Reshaping a nanobody against a HicA family toxin

The target was a HicA family toxin of a type II toxin-antitoxin system from Thermoproteota, or possibly one domain of it: MPVGRRYTAYRRVVEELGLRQLDVYRYKDHDELRLLTPSGEVKLVKLPRRRDEMTVEEFREFLRRELGL

The starting binder was a nanobody of 122 residues: QVQLVESGGGLVQAGGSLRLSCAASGFTTDNYVVAWFRRAPGKEREFVAAIALKGGIIFYTDSVKGRFTISRDHAKNTVSLQMNSLRPEDTAVYYCAALDLSSGSDYTYKYWGQGTRVTVSA

Folding the sequences together gives this model.
């Protein structure tokens, strides 16, 4: 099962915010995203839950807040 | 030991093209981001383009989108920057840099080439 296709909407949010998703680390109760920024920086963002336990809108707003966008 | 060597800089007229190459050695995995930065006289170093070697994820700064193309030649272990439709404001020393994604949370560009000069004349 292609993992990336199941989460296409979340990856699209990342791209809409001007970022690029490099990796996703899946833990028992949350995900972490490794993101490439427009300034060439790499950031590791720890989500409060797994992506599939967040609406796309919750995910967008969390990223905006965590990254000061 | 990771080592980066840039080449391909030179003098070109506005509207012209140049292809920069970054010869990379010492990568034991594809867990790197390789990026081009540039520094114009009297200005701060700025990001130009990056490629994550694993997965081929690419990102460009806005001012070069549609004009510059970053690519990787896996067989030759090089990362290239094709620069088209060059403008005088693209004049800078261009640096290849690498960031090790496996270094935990210390995501810093620690490996830098010596730079290659690009001059775009009106």
């Amino acid at each position: 099962m292609p993992v990336g296709r199941r989460y296409t909407a979340y990856r699209r949010v990342v791209e809409e915010l001007g970022l690029r998703q490099l990796d996703v680390y899946r833990y028992k109760d949350h995900d972490e995203l490794r993101l490439l920024t427009p300034s060439g920086e790499v950031k590791l963002v720890k989500l409060p839950r797994r992506r599939d336990e967040m609406t796309v809108e919750e995910f967008r707003e969390f990223l905006r807040r965590e990254l000061g966008l | 030991q990771v080592q980066l060597v840039e080449s391909g800089g030179g003098l070109v007229q506005a509207g012209g093209s140049l292809r920069l190459s970054c010869a990379a050695s010492g990568f034991t995995t594809d867990n790197y981001v390789v990026a081009w930065f540039r520094r114009a006289p009297g200005k701060e170093r700025e990001f130009v383009a990056a490629i994550a070697l694993k997965g081929g994820i690419i990102f460009y700064t806005d001012s070069v989108k549609g004009r510059f193309t970053i690519s990787r030649d896996h067989a030759k272990n090089t990362v290239s920057l094709q620069m088209n439709s060059l403008r005088p404001e693209d004049t800078a020393v261009y640096y290849c840099a690498a960031l090790d994604l496996s270094s935990g949370s210390d995501y810093t560009y620690k490996y830098w080439g010596q730079g290659t000069r690009v001059t775009v004349s009106a």

Residues are numbered sequentially along each chain, without an antibody numbering scheme. The site combined the target's strand residues R20, L22, R34, L36, T37 and V42 with the turn from P38 to G40. From the binder's CDR2 loop, I57 lay against target R20 and L22, and F59 covered target R20, L36, T37 and P38. From CDR3, L99, L101 and Y107 gathered around target V42, the latter two also hydrogen bonding to target R34. Binder Y109 and framework residue F47 met the turn.

All structures and outcomes here were computed, and none was measured. Each round made substitutions in the working design, meaning the best one so far.

Round 1 tried F59L and L99V, and predicted binding was much weaker. Both substitutions shrank a hydrophobic side chain, one over the target patch around L36 and the other against target V42. The variant could not be placed reliably on the target, so neither loss could be singled out. The starting sequence remained the working design.

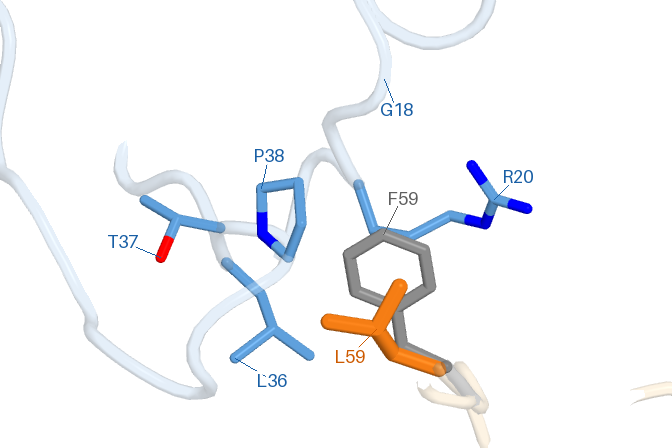
Binder F59L overlaid on the earlier pose near target G18, R20, L36, T37 and P38, with the old side chain gray, the new one orange and target residues blue. These views use one predicted model apiece and draw its polar contacts as dashes; the text goes by what most predictions agree on, which may be fewer bonds.

Round 2 combined V33F with L99I and gave a far poorer predicted binder. In CDR1, V33 had only grazed target L22 and V42, while binder L99 had rested on V42. A phenylalanine ring may have crowded that space, but there was no trustworthy model of the complex to show it.

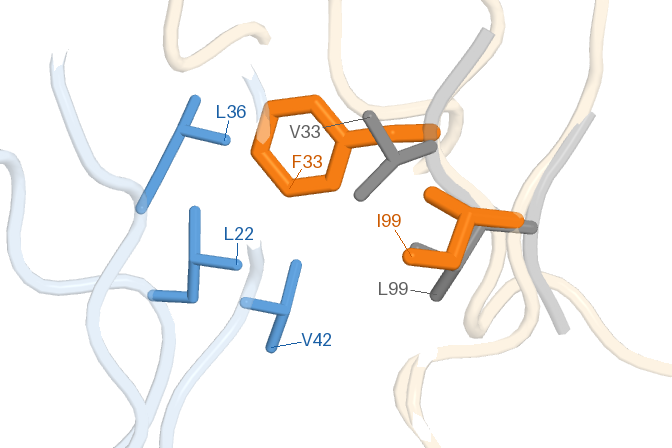
Binder V33F and L99I overlaid on the earlier pose, with target L22, L36 and V42.

With I57M and Y107R in round 3, predicted binding was reduced. Binder I57 had touched target R20 and L22, and binder Y107 had hydrogen bonded to target R34. An arginine at 107 would bring a positive charge close to that target arginine. Repulsion was thus plausible, although the new pose was uncertain and the methionine may have contributed.

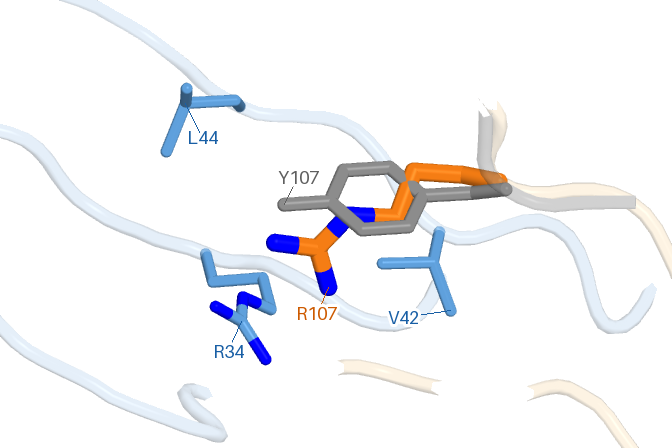
Binder Y107R overlaid on the earlier pose, with target R34, V42 and L44.

Round 4 introduced F59R and L99I, and predicted binding was weaker. The nanobody adopted a different pose, in which neither new residue kept a steady contact with the target. Arginine probably suited the old phenylalanine site poorly, since it lay between the target's nonpolar L36 and positively charged R20.

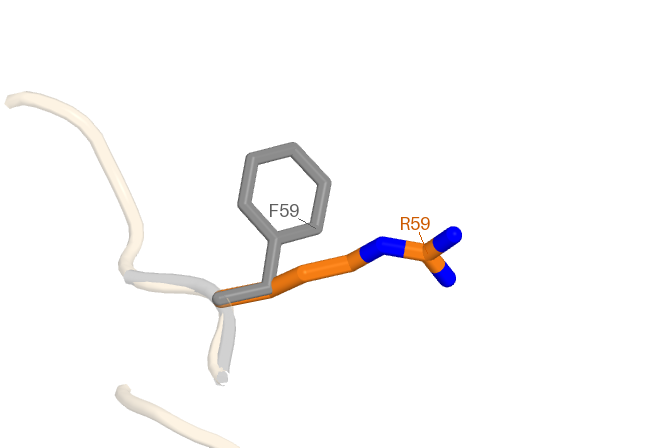
Binder F59R with the old binder overlaid on the new pose, and no target residue near enough to draw.

F59Q and L101E, in round 5, made a much poorer predicted binder. Polar side chains replaced both the ring over target L36 and the leucine against target R34 and V42. No dependable pose emerged, perhaps because both CDR2 and CDR3 gave up hydrophobic surface at once.

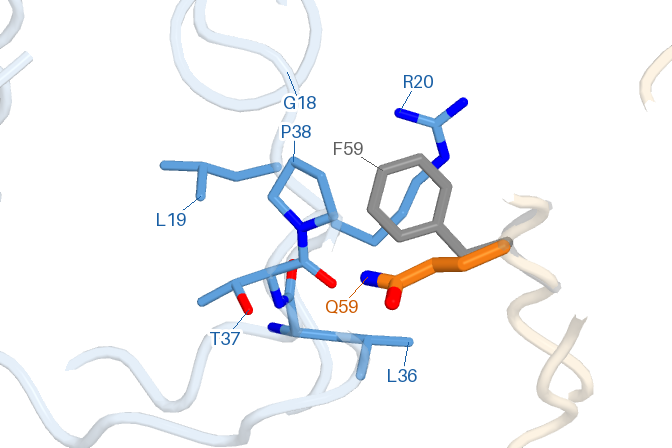
Binder F59Q overlaid on the earlier pose, with target G18, L19, R20, L36, T37 and P38.

Round 6 paired A52K with F59N, and predicted binding was sharply reduced. Binder A52 had just brushed target L22, where a long, charged lysine might be hard to accommodate. Asparagine offered little of the nonpolar surface that F59 had laid on the target. Both explanations remained guesses, as the binder's placement was unresolved.

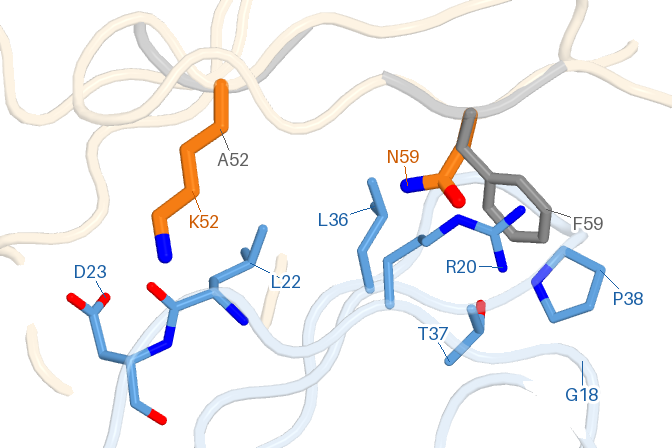
Binder F59N and A52K overlaid on the earlier pose, with target G18, R20, L22, D23, L36, T37 and P38.

Round 7 tried I58T and F59L, and predicted binding was much stronger. Binder I58 had scarcely reached target R20, whereas T58 hydrogen bonded to it through the binder's backbone. Binder L59 kept the packing against target R20, L36 and T37 but let go of P38. Because the new bond used the main chain, the pair may have helped by letting CDR2 settle differently against R20. F59L had also appeared in round 1, so its company evidently mattered, but I58T was never tested alone. Both substitutions entered the working design.

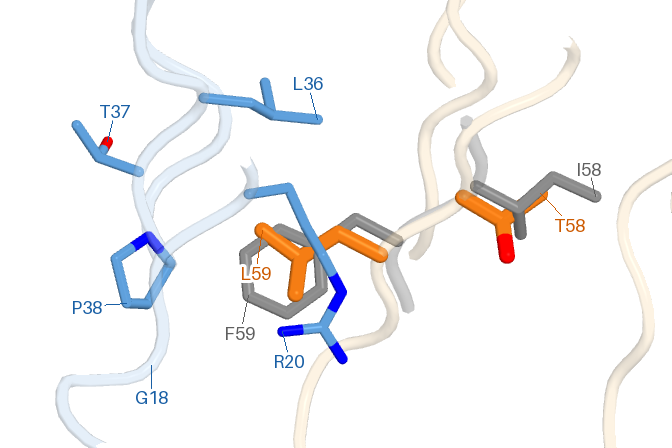
Binder F59L and I58T, with target G18, R20, L36, T37 and P38.

In round 8, Y107N and Y109H left predicted binding far weaker. Binder Y107 had hydrogen bonded to target R34 and lain against R34, V42 and K43, while binder Y109 had bonded to the backbone of target G40. Asparagine and histidine can also form hydrogen bonds, but may have lacked the reach and packing surface of tyrosine. The variant had no reliable pose.

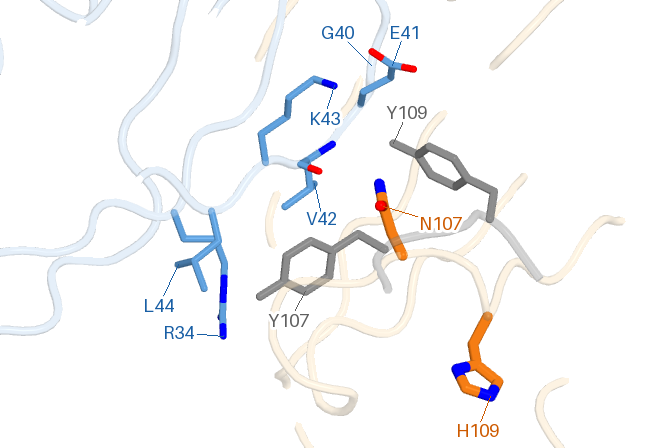
Binder Y107N and Y109H overlaid on the earlier pose, with target R34, G40, E41, V42, K43 and L44.

Round 9 combined S105T with D106Y and gave a better predicted binder. Neither CDR3 position had held a steady target contact. Now T105 packed against target L44, plausibly helped by threonine's extra methyl group, although binder Y107 lost its contact with target K43. Binder Y106 made no lasting contact, so any contribution from it went unexplained. Both substitutions were carried forward.

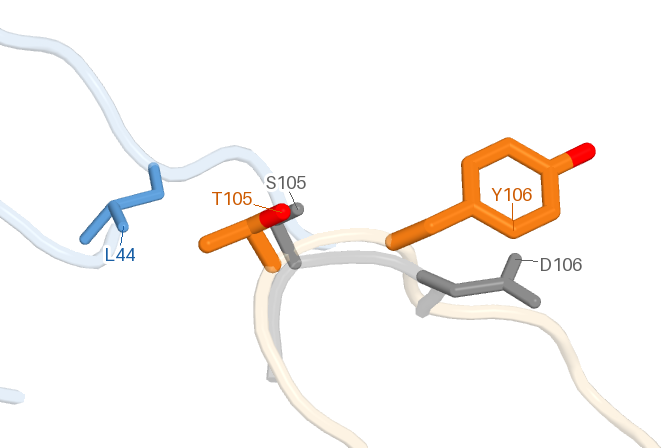
Binder S105T and D106Y, with target L44.

With L59D and Y109F in round 10, predicted binding was greatly reduced. Aspartate put a charge where leucine had covered target R20, L36 and T37, and phenylalanine removed the hydroxyl that presumably bonded to the backbone of target G40. No convincing pose was found, suggesting that any attraction between the aspartate and R20 did not offset the losses.

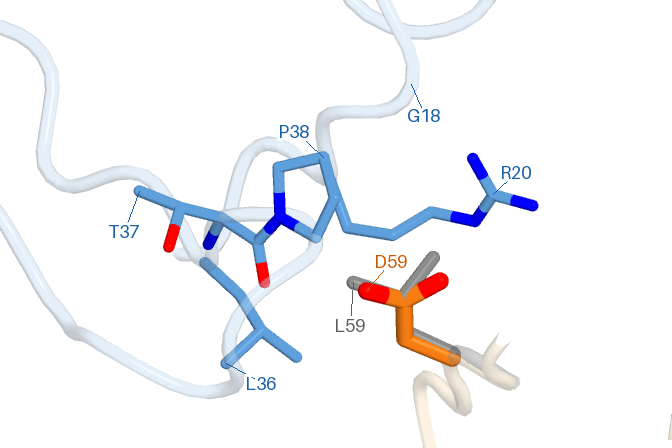
Binder L59D overlaid on the earlier pose, with target G18, R20, L36, T37 and P38.

Round 11 brought L59F and L99I, and the result was a poorer predicted binder. The restored phenylalanine kept leucine's contacts and regained target P38, while binder I99 still touched target V42. The contacts did not explain the decline, but they showed that touching more residues need not improve a design.

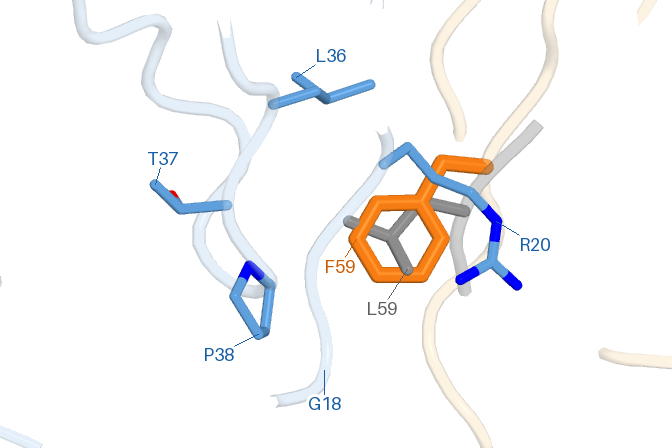
Binder L59F, with target G18, R20, L36, T37 and P38.

T58V and L99H followed in round 12, with much weaker predicted binding. Valine resembles threonine in shape but lacks its hydroxyl, and histidine brought a polar ring to the position facing nonpolar target V42. The pose was too uncertain to tell whether the backbone bond from binder position 58 to target R20 survived.

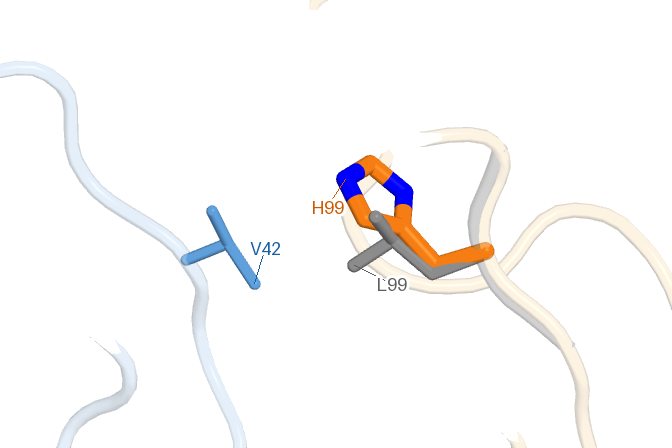
Binder L99H overlaid on the earlier pose, with target V42.

Round 13 tested L59Y and L99M, which made a far poorer predicted binder. Binder Y59 covered target R20, L36, T37 and P38 and added a hydrogen bond to the backbone of target G18. Binder M99 stayed against target V42. The pose shifted, however, so accommodating the longer side chains may have cost more than the new bond returned.

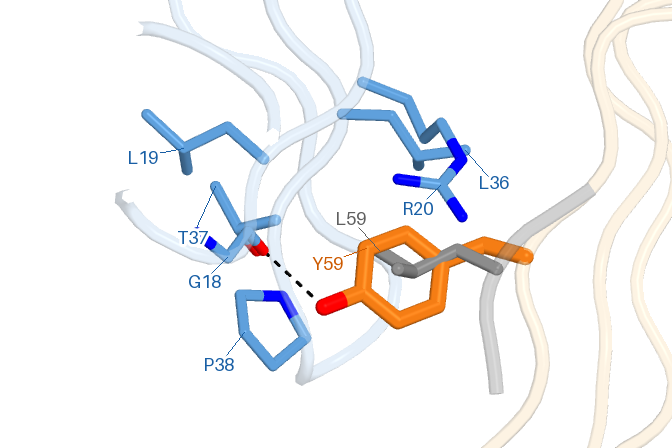
Binder L59Y, with target G18, L19, R20, L36, T37 and P38.

After V33T and Y107P in round 14, predicted binding was much weaker. The nanobody sat differently on the target. Binder position 33 traded glancing contacts with target L22, L36 and V42 for packing on P38 and a hydrogen bond to the G18 backbone. Binder P107 only skimmed target R20, L22 and L36. Losing the tyrosine's hold on target R34 and V42, with proline also constraining the loop, could account for the move.

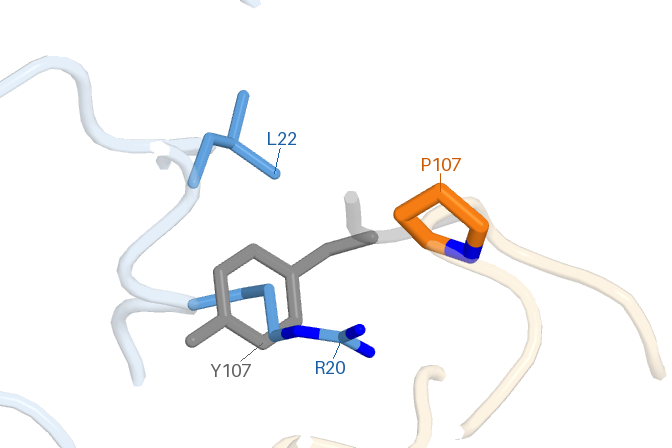
Binder Y107P with the old binder overlaid on the new pose, beside target R20 and L22.

Round 15 introduced T58W and L99Y, and predicted binding was steeply reduced. Large aromatic residues replaced the threonine bonded to target R20 and the leucine resting on target V42. Crowding at either spot was a reasonable suspicion, though no credible pose was available to confirm it.

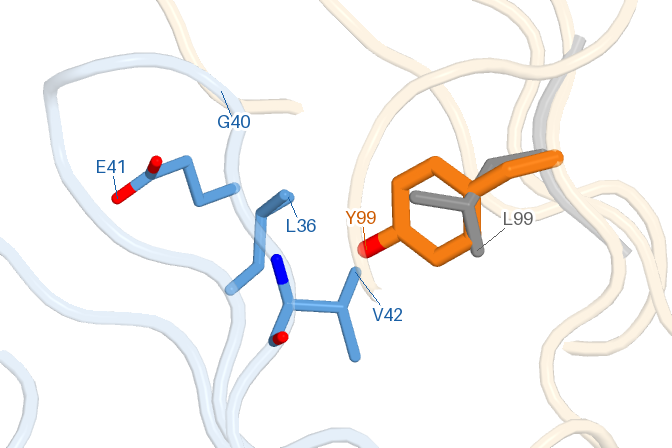
Binder L99Y overlaid on the earlier pose, with target L36, G40, E41 and V42.

Round 16 restored two starting residues through T58I and L59F, and predicted binding was far weaker. Binder F59 again reached target P38, but binder I58 lost the backbone hydrogen bond and hardly met target R20. This mirrored round 7 and supported the value of T58 and L59 as a pair, even with the altered CDR3.

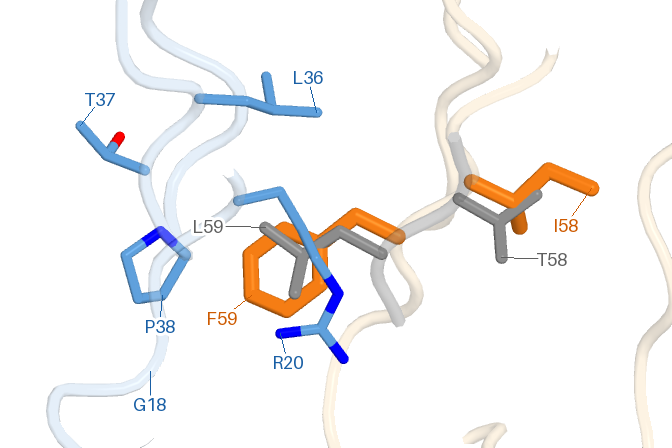
Binder L59F and T58I, with target G18, R20, L36, T37 and P38.

In round 17, L101E and Y107A gave a poorer predicted binder. Binder E101 kept its backbone bond to target R34 and its contact with V42, but stopped packing on R34 and came close to the like charge of target D23. Binder A107 lost the tyrosine's bond to R34 and instead paired backbone to backbone with target V42. Elsewhere, binder T105 formed a similar bond with target L44, while binder L99 packed on target E41 and binder Y106 hydrogen bonded to it. Charge repulsion and the looser hold on R34 may have outweighed these gains.

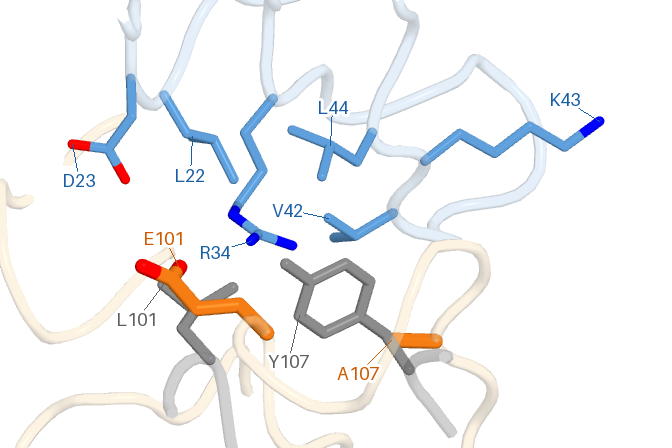
Binder L101E and Y107A, with target L22, D23, R34, V42, K43 and L44.

The best design overall came from round 9. It carried I58T, F59L, S105T and D106Y, and was a far better predicted binder than the start, with a confidently modelled interface: QVQLVESGGGLVQAGGSLRLSCAASGFTTDNYVVAWFRRAPGKEREFVAAIALKGGITLYTDSVKGRFTISRDHAKNTVSLQMNSLRPEDTAVYYCAALDLSSGTYYTYKYWGQGTRVTVSA

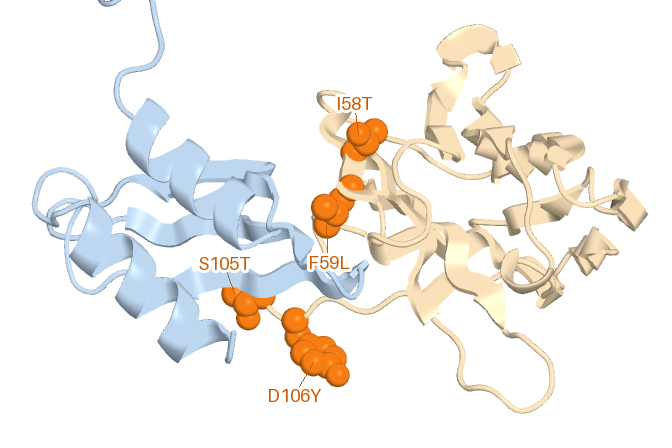
The whole final complex, with the target pale blue, the binder pale orange and side chains that differ from the start as orange spheres.

Against this target, the predictions favored moderately sized hydrophobic side chains on the strands, flanked by hydrogen bonds. Since substitutions came in pairs, preferences at single positions remain inferences. In CDR2, the favored arrangement had I57 against target R20 and L22, T58 bonding to R20 through its backbone, and L59 covering target R20, L36 and T37. Binder A50 on target L36 and binder F47 on target P38 to G40 completed that side, though neither was varied.

In CDR3, the predictions favored leucines at 99 and 101 against target V42, and tyrosines at 107 and 109 to hydrogen bond with target R34 and the G40 backbone. Binder T105, introduced alongside Y106, extended the interface to target L44. They disfavored every pair that put a charged or polar residue at binder position 59, replaced L99 or either of those two interface tyrosines, or placed glutamate at 101, near target D23. Extra contacts were no sure gain when they came with a shifted pose or the loss of an existing anchor.